Designing a nanobody against a TusA family sulfurtransferase

A glutamate in a short loop marks this site on the target, a sulfurtransferase TusA family protein from Pseudomonadota. The starting nanobody gathers leucine, tryptophan, tyrosine and lysine side chains around it. All structures and binding effects here are computational predictions, with no experimental measurement behind them.

Target sequence: MGLFNRKAAPTAAVSTAPAAQVTLEDGNTYTISRVVDVLGDSCPRPQLMTKKALNEAASGAVIEVKVDNPTSMEALPTVMAAVNGTHLATLKADRYWRVFVRKN

Starting nanobody: QVQLVESGGALVQPGGSLRLSCAASGFTSEYYLMRWYRQAPGKEREWVAGIYSYSDSGKYEDSVKGRFTISRDDARNTVYLQMNSLKPEDTAVYYCAKTVYRPGGDDETYWGQGTQVTVSS

In silico complex, binder last:
Amino acid sequence: MGLFNRKAAPTAAVSTAPAAQVTLEDGNTYTISRVVDVLGDSCPRPQLMTKKALNEAASGAVIEVKVDNPTSMEALPTVMAAVNGTHLATLKADRYWRVFVRKN
Amino acid sequence: QVQLVESGGALVQPGGSLRLSCAASGFTSEYYLMRWYRQAPGKEREWVAGIYSYSDSGKYEDSVKGRFTISRDDARNTVYLQMNSLKPEDTAVYYCAKTVYRPGGDDETYWGQGTQVTVSS
């Protein structure tokens, strides 16, 4: 909080997160336990690799899935119940999506 | 030399309205998240609302849902927080934060200086 003074309009302060973190619109910053890279993959491999990662994950772990297949990206939230997971967000990037899921 | 400047904070009576602005300058990324936080005296900073650069609607903390609205004006590089039906418990310093998403996963969060909102009779 040391950067927040009422009177001045300072240059915005930089807060660089440690590697493997993401901040989502719910106001939370999550540590990413694992990155599942399925760029270039099509169904069903992105879903299978995501399920595998969630099955191996400890409760509360957050996993980032990098996917560039639109059908696979849309399918990932729908498989969460089968693996006791929660879809947290899907962020757009330039040429792919960053899908964040949490093991319940 | 990036900058976030909040404005619009004031003293207002209960039931009143205010609109806060967060003007951003020096940023070039099109993939970002804007958030509003607030900090009341003696309390931890708490999240209020957020909106992604590619979304037309935001997400809200439960106690402000239905009273506060976050919005973007991309032409002016400004994010707003419209606060209606203000209550004494909304009294706080309000901060905007901008998180820039980077291809390598090195996201960076920038904070403004804050603007004081006081709701009191």
């Amino acid at each position: 909080m040391g950067l927040f003074n009422r009177k001045a309009a300072p240059t915005a302060a930089v807060s660089t997160a440690p590697a493997a973190q993401v901040t989502l619109e719910d106001g939370n910053t999550y540590t990413i336990s694992r990155v599942v890279d399925v760029l270039g993959d099509s169904c069903p491999r992105p879903q299978l690799m995501t399920k595998k990662a969630l099955n191996e994950a400890a409760s509360g772990a957050v996993i980032e899935v990098k996917v560039d297949n639109p059908t696979s990206m849309e399918a990932l939230p729908t498989v969460m119940a089968a693996v006791n997971g929660t879809h947290l967000a899907t962020l757009k990037a330039d040429r792919y999506w960053r899908v964040f899921v949490r093991k319940n | 030399q990036v900058q976030l400047v909040e404005s619009g904070g004031a003293l207002v009576q209960p039931g009143g309205s205010l609109r806060l602005s967060c003007a951003a300058s020096g940023f070039t990324s099109e993939y970002y998240l804007m958030r509003w936080y607030r900090q009341a005296p003696g309390k931890e900073r708490e999240w209020v609302a957020g909106i992604y650069s590619y979304s037309d609607s935001g997400k809200y903390e439960d106690s402000v849902k239905g009273r506060f609205t976050i919005s973007r004006d991309d032409a002016r590089n400004t994010v707003y927080l419209q606060m209606n039906s203000l209550k004494p418990e909304d009294t706080a310093v309000y901060y905007c934060a901008k998180t820039v998403y980077r291809p390598g996963g090195d996201d960076e969060t920038y904070w403004g200086q804050g603007t004081q909102v006081t709701v009191s009779s």

Residues are numbered sequentially along each chain, not by an antibody scheme, and CDR1 to CDR3 are the nanobody's variable loops. Every mutation is in the binder. Each mutant is made from and compared with the baseline, the best design so far.

1. Q: Binder Leu33 in CDR1 rests against target Thr23, Leu24 and Glu25, while Glu108 in CDR3 has no steady partner. What do Leu33Ile and Glu108Asp do? A: The mutant underperforms in silico and is dropped. It has no reliable placement on the target, so contacts cannot show which of these conservative mutations is responsible.

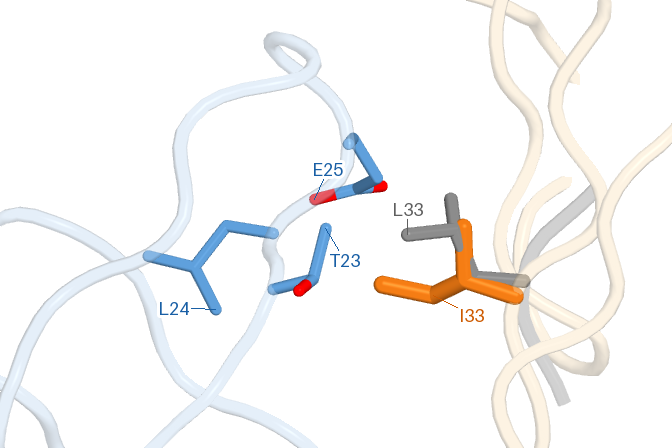
Leu33Ile beside target Thr23, Leu24 and Glu25, with the old side chain gray, the new one orange and target residues blue. Only one of the repeated predictions is pictured each time, with dashes for its possible hydrogen bonds; the text counts only contacts that most of the models share.

2. Q: Binder Gly50 grazes target Glu25, and binder Tyr101 hydrogen-bonds to the backbone of target Thr23 while leaning on Leu91. How do Gly50Arg and Tyr101Val fare? A: They are predicted to impair binding severely, leaving no trustworthy pose. Valine lacks tyrosine's reach and hydroxyl, and arginine may crowd the space glycine leaves; either could explain the loss.

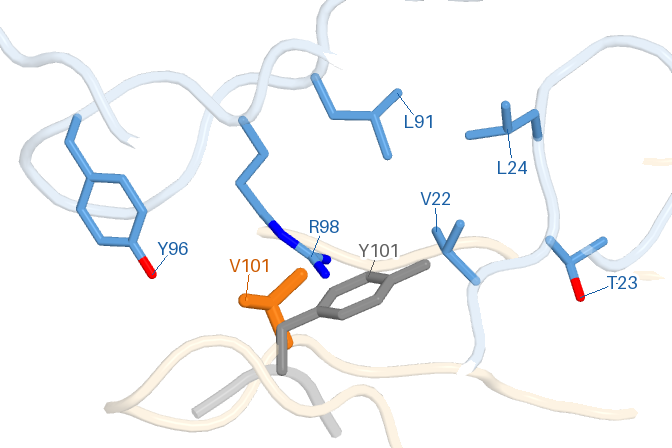
Tyr101Val near target Thr23, Leu24 and Leu91.

3. Q: Ser29 in CDR1 makes no lasting target contact. What follows from Ser29Phe? A: This mutant underperforms badly in silico, and its position on the target is uncertain. No lost contact accounts for that, though a bulky ring might disturb the shape of CDR1.

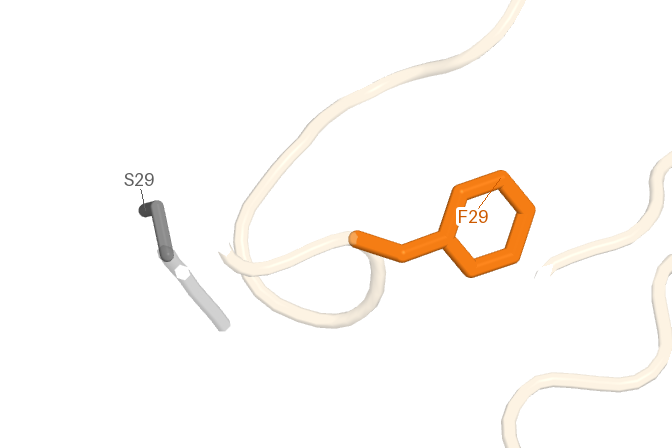
Ser29Phe laid onto the baseline pose, with no target residue close enough to draw.

4. Q: Binder Arg35 touches target Thr23, while binder Tyr54 hydrogen-bonds to the backbone of target Thr90 and lies against Leu91 and Lys92. What comes of Arg35Lys with Tyr54Arg? A: The pair is predicted to impair binding. No dependable complex emerges, so repulsion between the new arginine and target Lys92 is only a possibility.

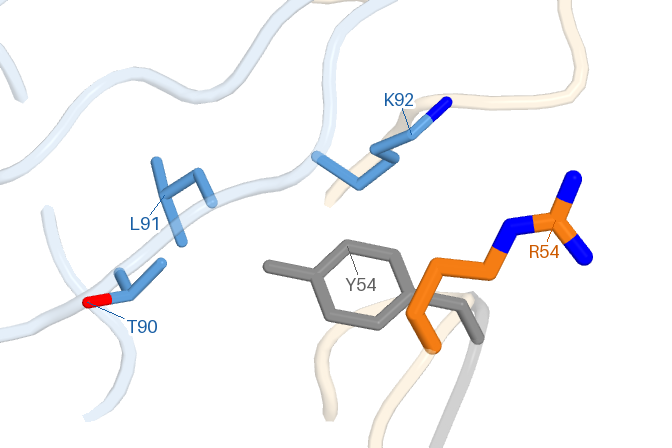
Tyr54Arg beside target Thr90, Leu91 and Lys92.

5. Q: Neither Ser29 nor Asp106 of the binder steadily touches the target. What happens with Ser29Phe plus Asp106Asn? A: The mutant underperforms by a wide margin in silico, with no convincing pose. Ser29Phe does likewise alone, so it is the likely cause, and Asp106Asn offers no rescue.

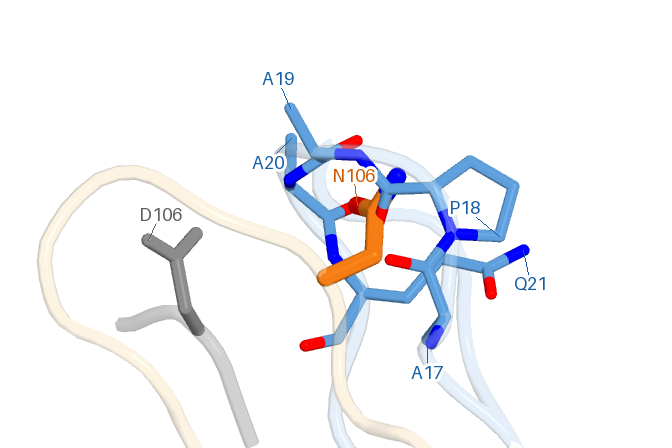
Asp106Asn laid onto the baseline pose, near target Ala17 through Gln21.

6. Q: Binder Leu33 spans target Thr23 to Glu25, and binder Tyr52 contacts target Glu25 and Leu91, hydrogen-bonding to the former's backbone. How do Leu33Val and Tyr52Phe compare? A: Predicted binding is about unchanged, and the baseline stays. Val33 touches only Glu25, and Phe52 keeps the packing without the bond. In a shifted pose, binder Tyr54 loses its backbone bond, while binder Lys59 leaves target Asp26 and bonds to the backbone of target Leu88. Gains and losses may cancel.

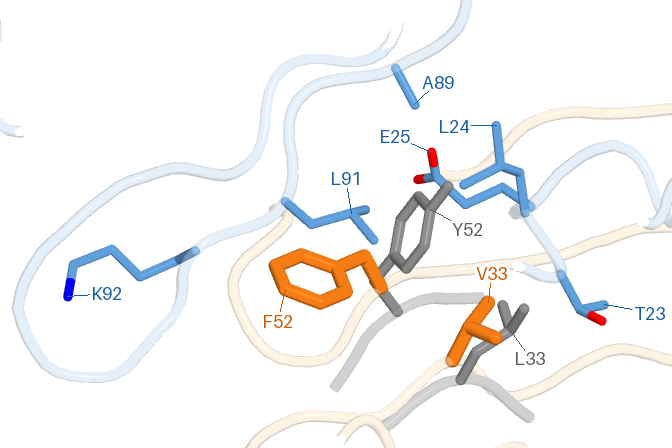
Tyr52Phe and Leu33Val near target Thr23, Glu25 and Leu91.

7. Q: Binder Tyr54 and Tyr101 bond to the target backbone at Thr90 and Thr23, respectively, and both touch Leu91. What do Tyr54Trp and Tyr101Lys bring? A: They are predicted to impair binding greatly, and the docking is unreliable. As in mutant 2, losing Tyr101 is a plausible cause, though neither mutant isolates it.

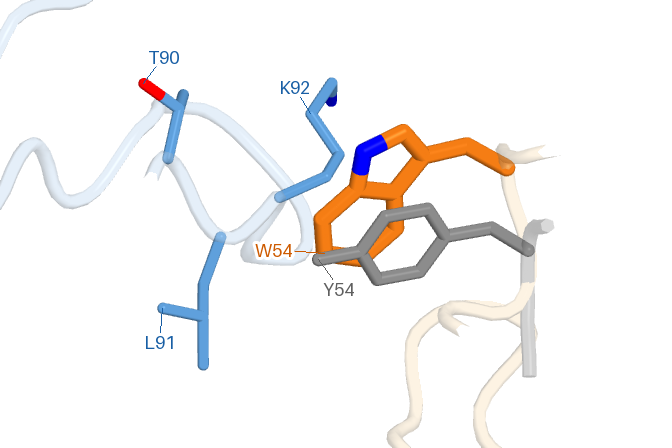
Tyr54Trp beside target Thr90, Leu91 and Lys92.

8. Q: Binder Leu33 lies along target Thr23 to Glu25, and binder Tyr54 bonds to the backbone of target Thr90. What results from Leu33Phe with Tyr54Phe? A: In silico, the mutant underperforms heavily and finds no credible pose. A ring may be too large at position 33, although Tyr54Phe also removes a bonding hydroxyl.

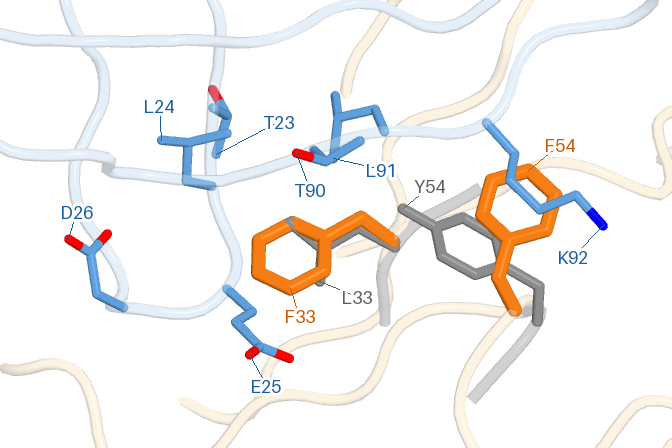
Leu33Phe and Tyr54Phe laid onto the baseline pose, near target Thr23 to Asp26 and Thr90 to Lys92.

9. Q: In CDR3, Thr109 just brushes target Thr23, and Tyr110 has no steady contact. What do Thr109Leu and Tyr110Phe do? A: The mutant roughly ties the baseline in silico and is not kept. Neither new side chain engages the target, which probably explains the indifference.

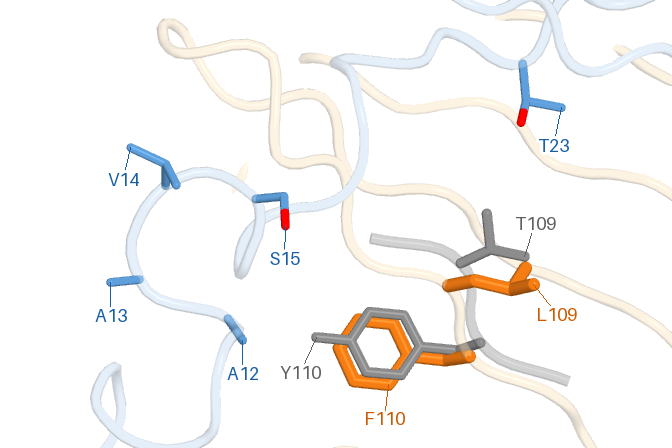
Thr109Leu and Tyr110Phe with target Ala12 to Ser15 and Thr23.

10. Q: Binder Tyr54 sits along the target strand from Thr90 to Lys92. What is the effect of Tyr54Asp alone? A: Predicted binding holds about level, so the baseline stands. Asp54 has no steady contact, and the pose shifts, moving binder Tyr31 off target Ala93 and Asp94 and onto Leu91. Tyr54 thus seems dispensable; the losses in mutants 4, 7 and 8 may reflect its particular replacements or the accompanying mutations.

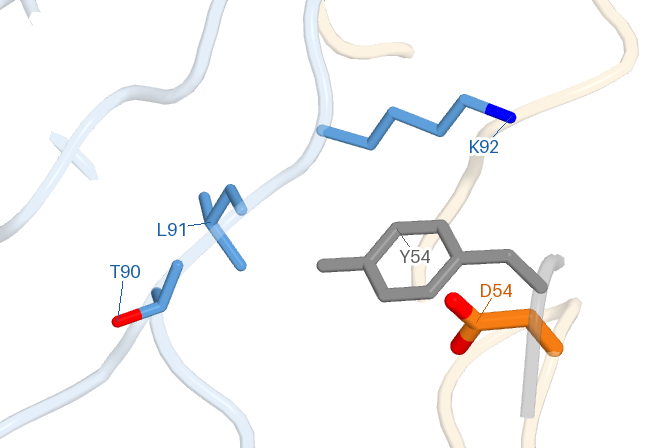
Tyr54Asp beside target Thr90, Leu91 and Lys92.

11. Q: Binder Leu33 meets target Thr23 to Glu25, and binder Lys59 meets Glu25 and Asp26. How do Leu33Lys and Lys59Arg fare by this acidic loop? A: They are predicted to impair binding sharply, with no clear pose. Opposite charges nearby do not guarantee a gain, perhaps because partly burying a lysine at position 33 strips away its water.

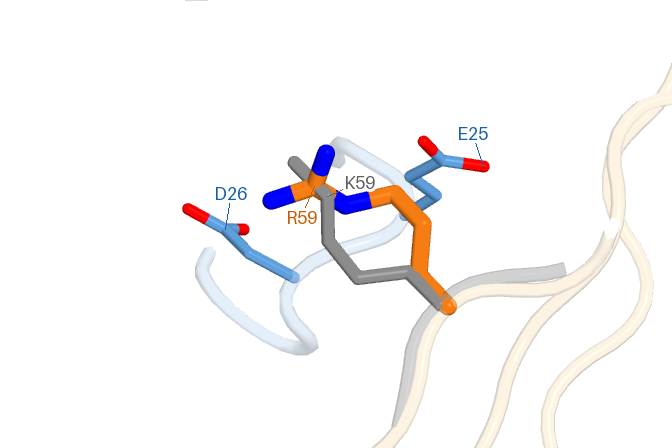
Lys59Arg laid onto the baseline pose, beside target Glu25 and Asp26.

12. Q: Binder Tyr31 covers target Lys92, Ala93 and Asp94, while binder Tyr52 bridges target Glu25 and Leu91. What follows from Tyr31Phe and Tyr52His? A: The mutant underperforms severely in silico and cannot be placed reliably. Since Phe52 is tolerated in mutant 6, the smaller, more polar histidine may pack poorly, but Tyr31Phe could contribute.

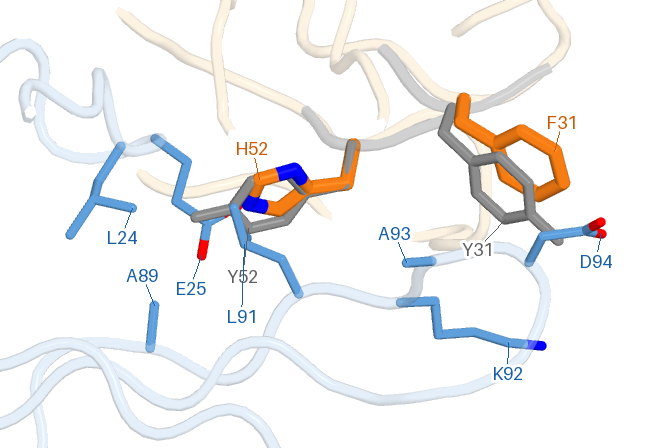
Tyr52His and Tyr31Phe laid onto the baseline pose, near target Glu25 and Leu91 to Asp94.

13. Q: Binder Tyr31 rests on target Lys92 to Asp94, and binder Gly105 skims target Gln21 and Arg98. What comes of Tyr31Asn with Gly105Asp? A: The pair is predicted to improve binding and enters the baseline. The pose shifts, and binder Asn31 and Tyr52 both hydrogen-bond to the backbone of target Lys92. Tyr52 leaves target Glu25, and binder Tyr54 loses its bond to Thr90. Asp105 has no steady partner, so the new backbone bonds are the likelier cause, though neither mutation is tested alone.

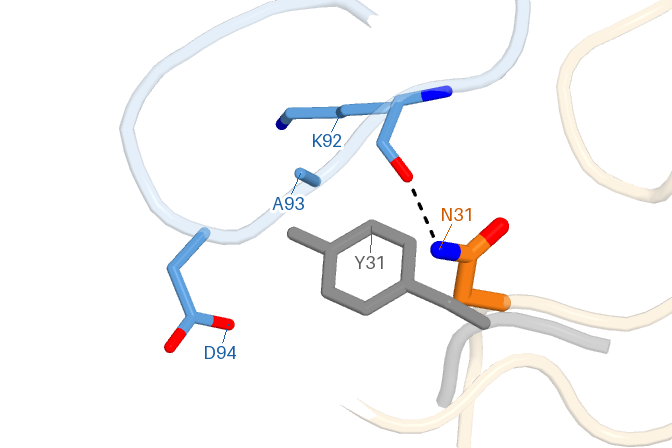
Tyr31Asn beside target Lys92, Ala93 and Asp94.

14. Q: Binder Glu30 now has no steady contact, and binder Asp107, originally salt-bridged to target Arg98, only grazes it and Gln21 to Thr23. What do Glu30Arg and Asp107Glu do? A: The mutant far outperforms the baseline in silico and replaces it. Glu107 lies against target Val22 and Thr23, hydrogen-bonding to the threonine's backbone and side chain; its extra methylene probably supplies the reach. Binder Asp105 gains a salt bridge to target Lys66 and a hydrogen bond to Tyr96, while nearing the like-charged Glu64. Arg30 has no steady partner, but its charge could matter.

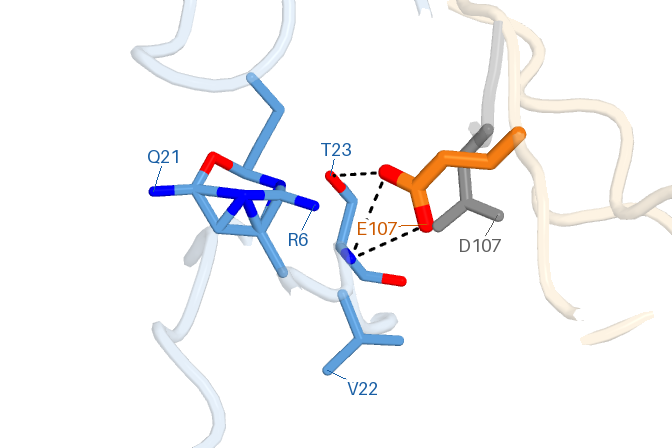
Asp107Glu near target Gln21, Val22 and Thr23, with the old binder laid onto the new pose.

15. Q: Binder Arg35 lightly touches target Thr23, Leu24 and Gly27, and binder Gly50 grazes Glu25. How do Arg35Met and Gly50His compare? A: They are predicted to impair binding greatly, and the pose becomes uncertain. As in mutant 2, bulk at position 50 may crowd the target loop, though the lost arginine charge may also count.

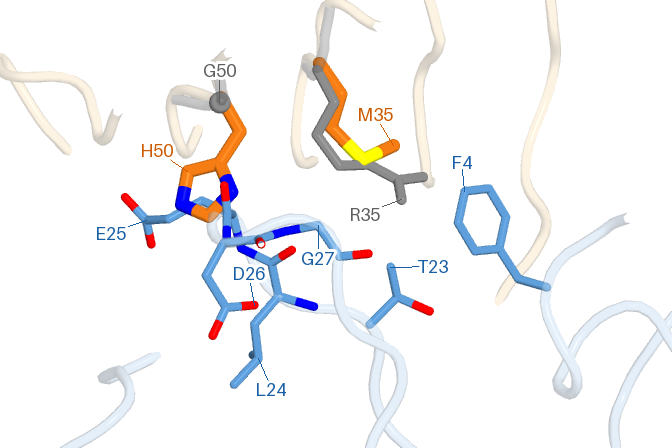
Arg35Met and Gly50His laid onto the baseline pose, near target Thr23 to Gly27.

16. Q: Binder Leu33 still contacts target Thr23 to Glu25, and binder Glu108 has no lasting partner. What results from Leu33His with Glu108Trp? A: This mutant underperforms badly in silico, without a dependable pose. Together with mutant 8, it suggests that rings fit poorly at position 33, although the tryptophan cannot be cleared.

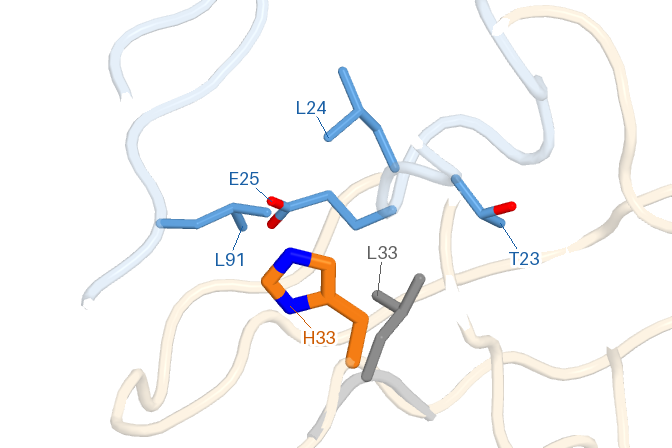
Leu33His laid onto the baseline pose, near target Thr23 to Glu25 and Leu91.

17. Q: With binder Leu33 against target Thr23, Leu24 and Glu25, what does Leu33Val do alone? A: It is predicted to improve binding and joins the baseline. Val33 touches only Glu25, against which binder Arg35 now also settles. The smaller side chain may make room for this, as isoleucine in mutant 1 might not. The tie in mutant 6 could reflect Tyr52Phe or the earlier baseline.

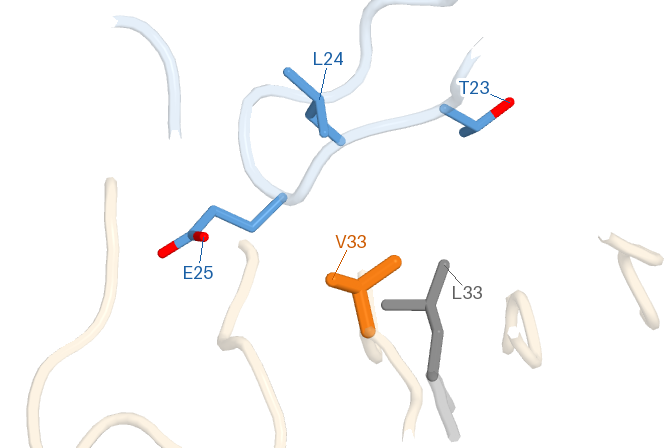
Leu33Val beside target Thr23, Leu24 and Glu25.

18. Q: Binder Asp105 salt-bridges target Lys66 and Arg98 and bonds to Tyr96, while binder Glu107 holds target Val22 and Thr23. What happens with the reversions Asp105Gly and Glu107Asp? A: The mutant underperforms in silico and is set aside. Gly105 has no steady contact, and Asp107 merely brushes target Gln21, Val22 and Arg98. Either set of lost polar contacts could be responsible.

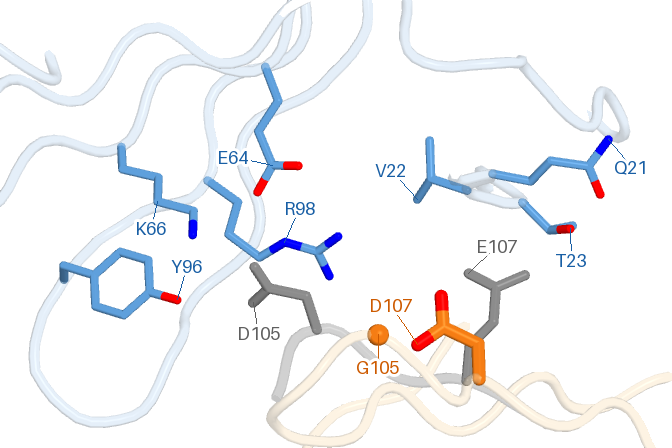
Glu107Asp and Asp105Gly near target Val22, Thr23, Lys66, Tyr96 and Arg98.

19. Q: Binder Arg102 has no steady partner, while binder Asp105 engages target Lys66, Tyr96 and Arg98 close to Glu64. How do Arg102Leu and Asp105Gly fare? A: Predicted binding is about the same, and the baseline stays. Leu102 makes no lasting contact, and Gly105 only skims target Gln21 and Arg98. Unless Leu102 compensates, Asp105 adds little, perhaps because repulsion from Glu64 offsets its salt bridges. That points to Glu107Asp as the costly mutation in mutant 18.

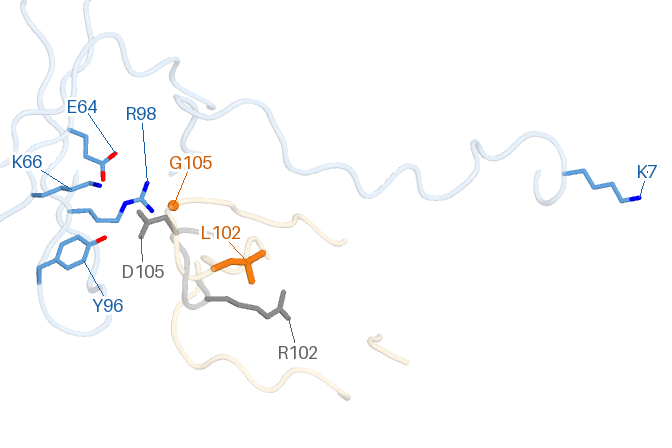
Asp105Gly and Arg102Leu with target Glu64, Lys66, Tyr96 and Arg98.

The best design is mutant 17, carrying Glu30Arg, Tyr31Asn, Leu33Val, Gly105Asp and Asp107Glu. It far outperforms the starting nanobody in silico, and its interface is predicted with confidence.

Final nanobody: QVQLVESGGALVQPGGSLRLSCAASGFTSRNYVMRWYRQAPGKEREWVAGIYSYSDSGKYEDSVKGRFTISRDDARNTVYLQMNSLKPEDTAVYYCAKTVYRPGDDEETYWGQGTQVTVSS

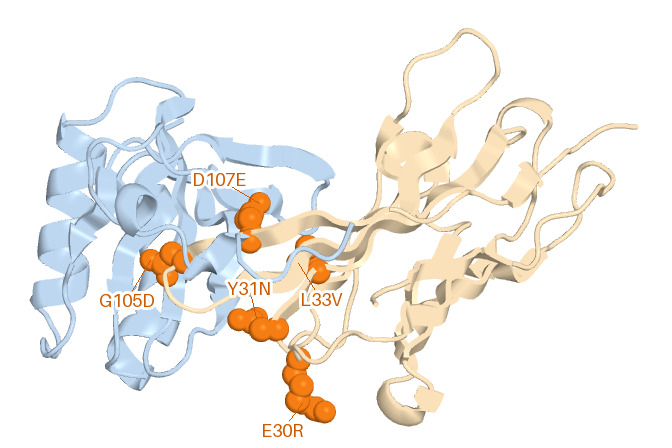
The whole final complex, with the target pale blue, the binder pale orange and side chains that differ from the start as orange spheres.

The predictions favor a binder whose side chains hydrogen-bond to this target's exposed backbone. Glutamate at binder position 107 reaches target Thr23 where aspartate appears too short, and binder Tyr101 bonds to the same residue while resting on target Leu91. A small polar asparagine at binder position 31 joins Tyr52 on the backbone of target Lys92, and binder Lys59 reaches that of Leu88.

Around target Glu25, the predictions favor a compact, nonpolar valine at binder position 33, alongside Arg35. Framework residues Trp47 and Tyr37 bond to the target backbone at Glu25 and Gly27, though no mutant tests them. Binder positions 54, 102, 105, 109 and 110 each tolerate at least one replacement, so even an apparent salt bridge need not add predicted affinity.

The clearest thing to avoid is phenylalanine at binder position 29. On the weaker evidence of paired mutations, the predictions also disfavor rings or lysine at 33, bulk at 50, histidine at 52 and the loss of Tyr101.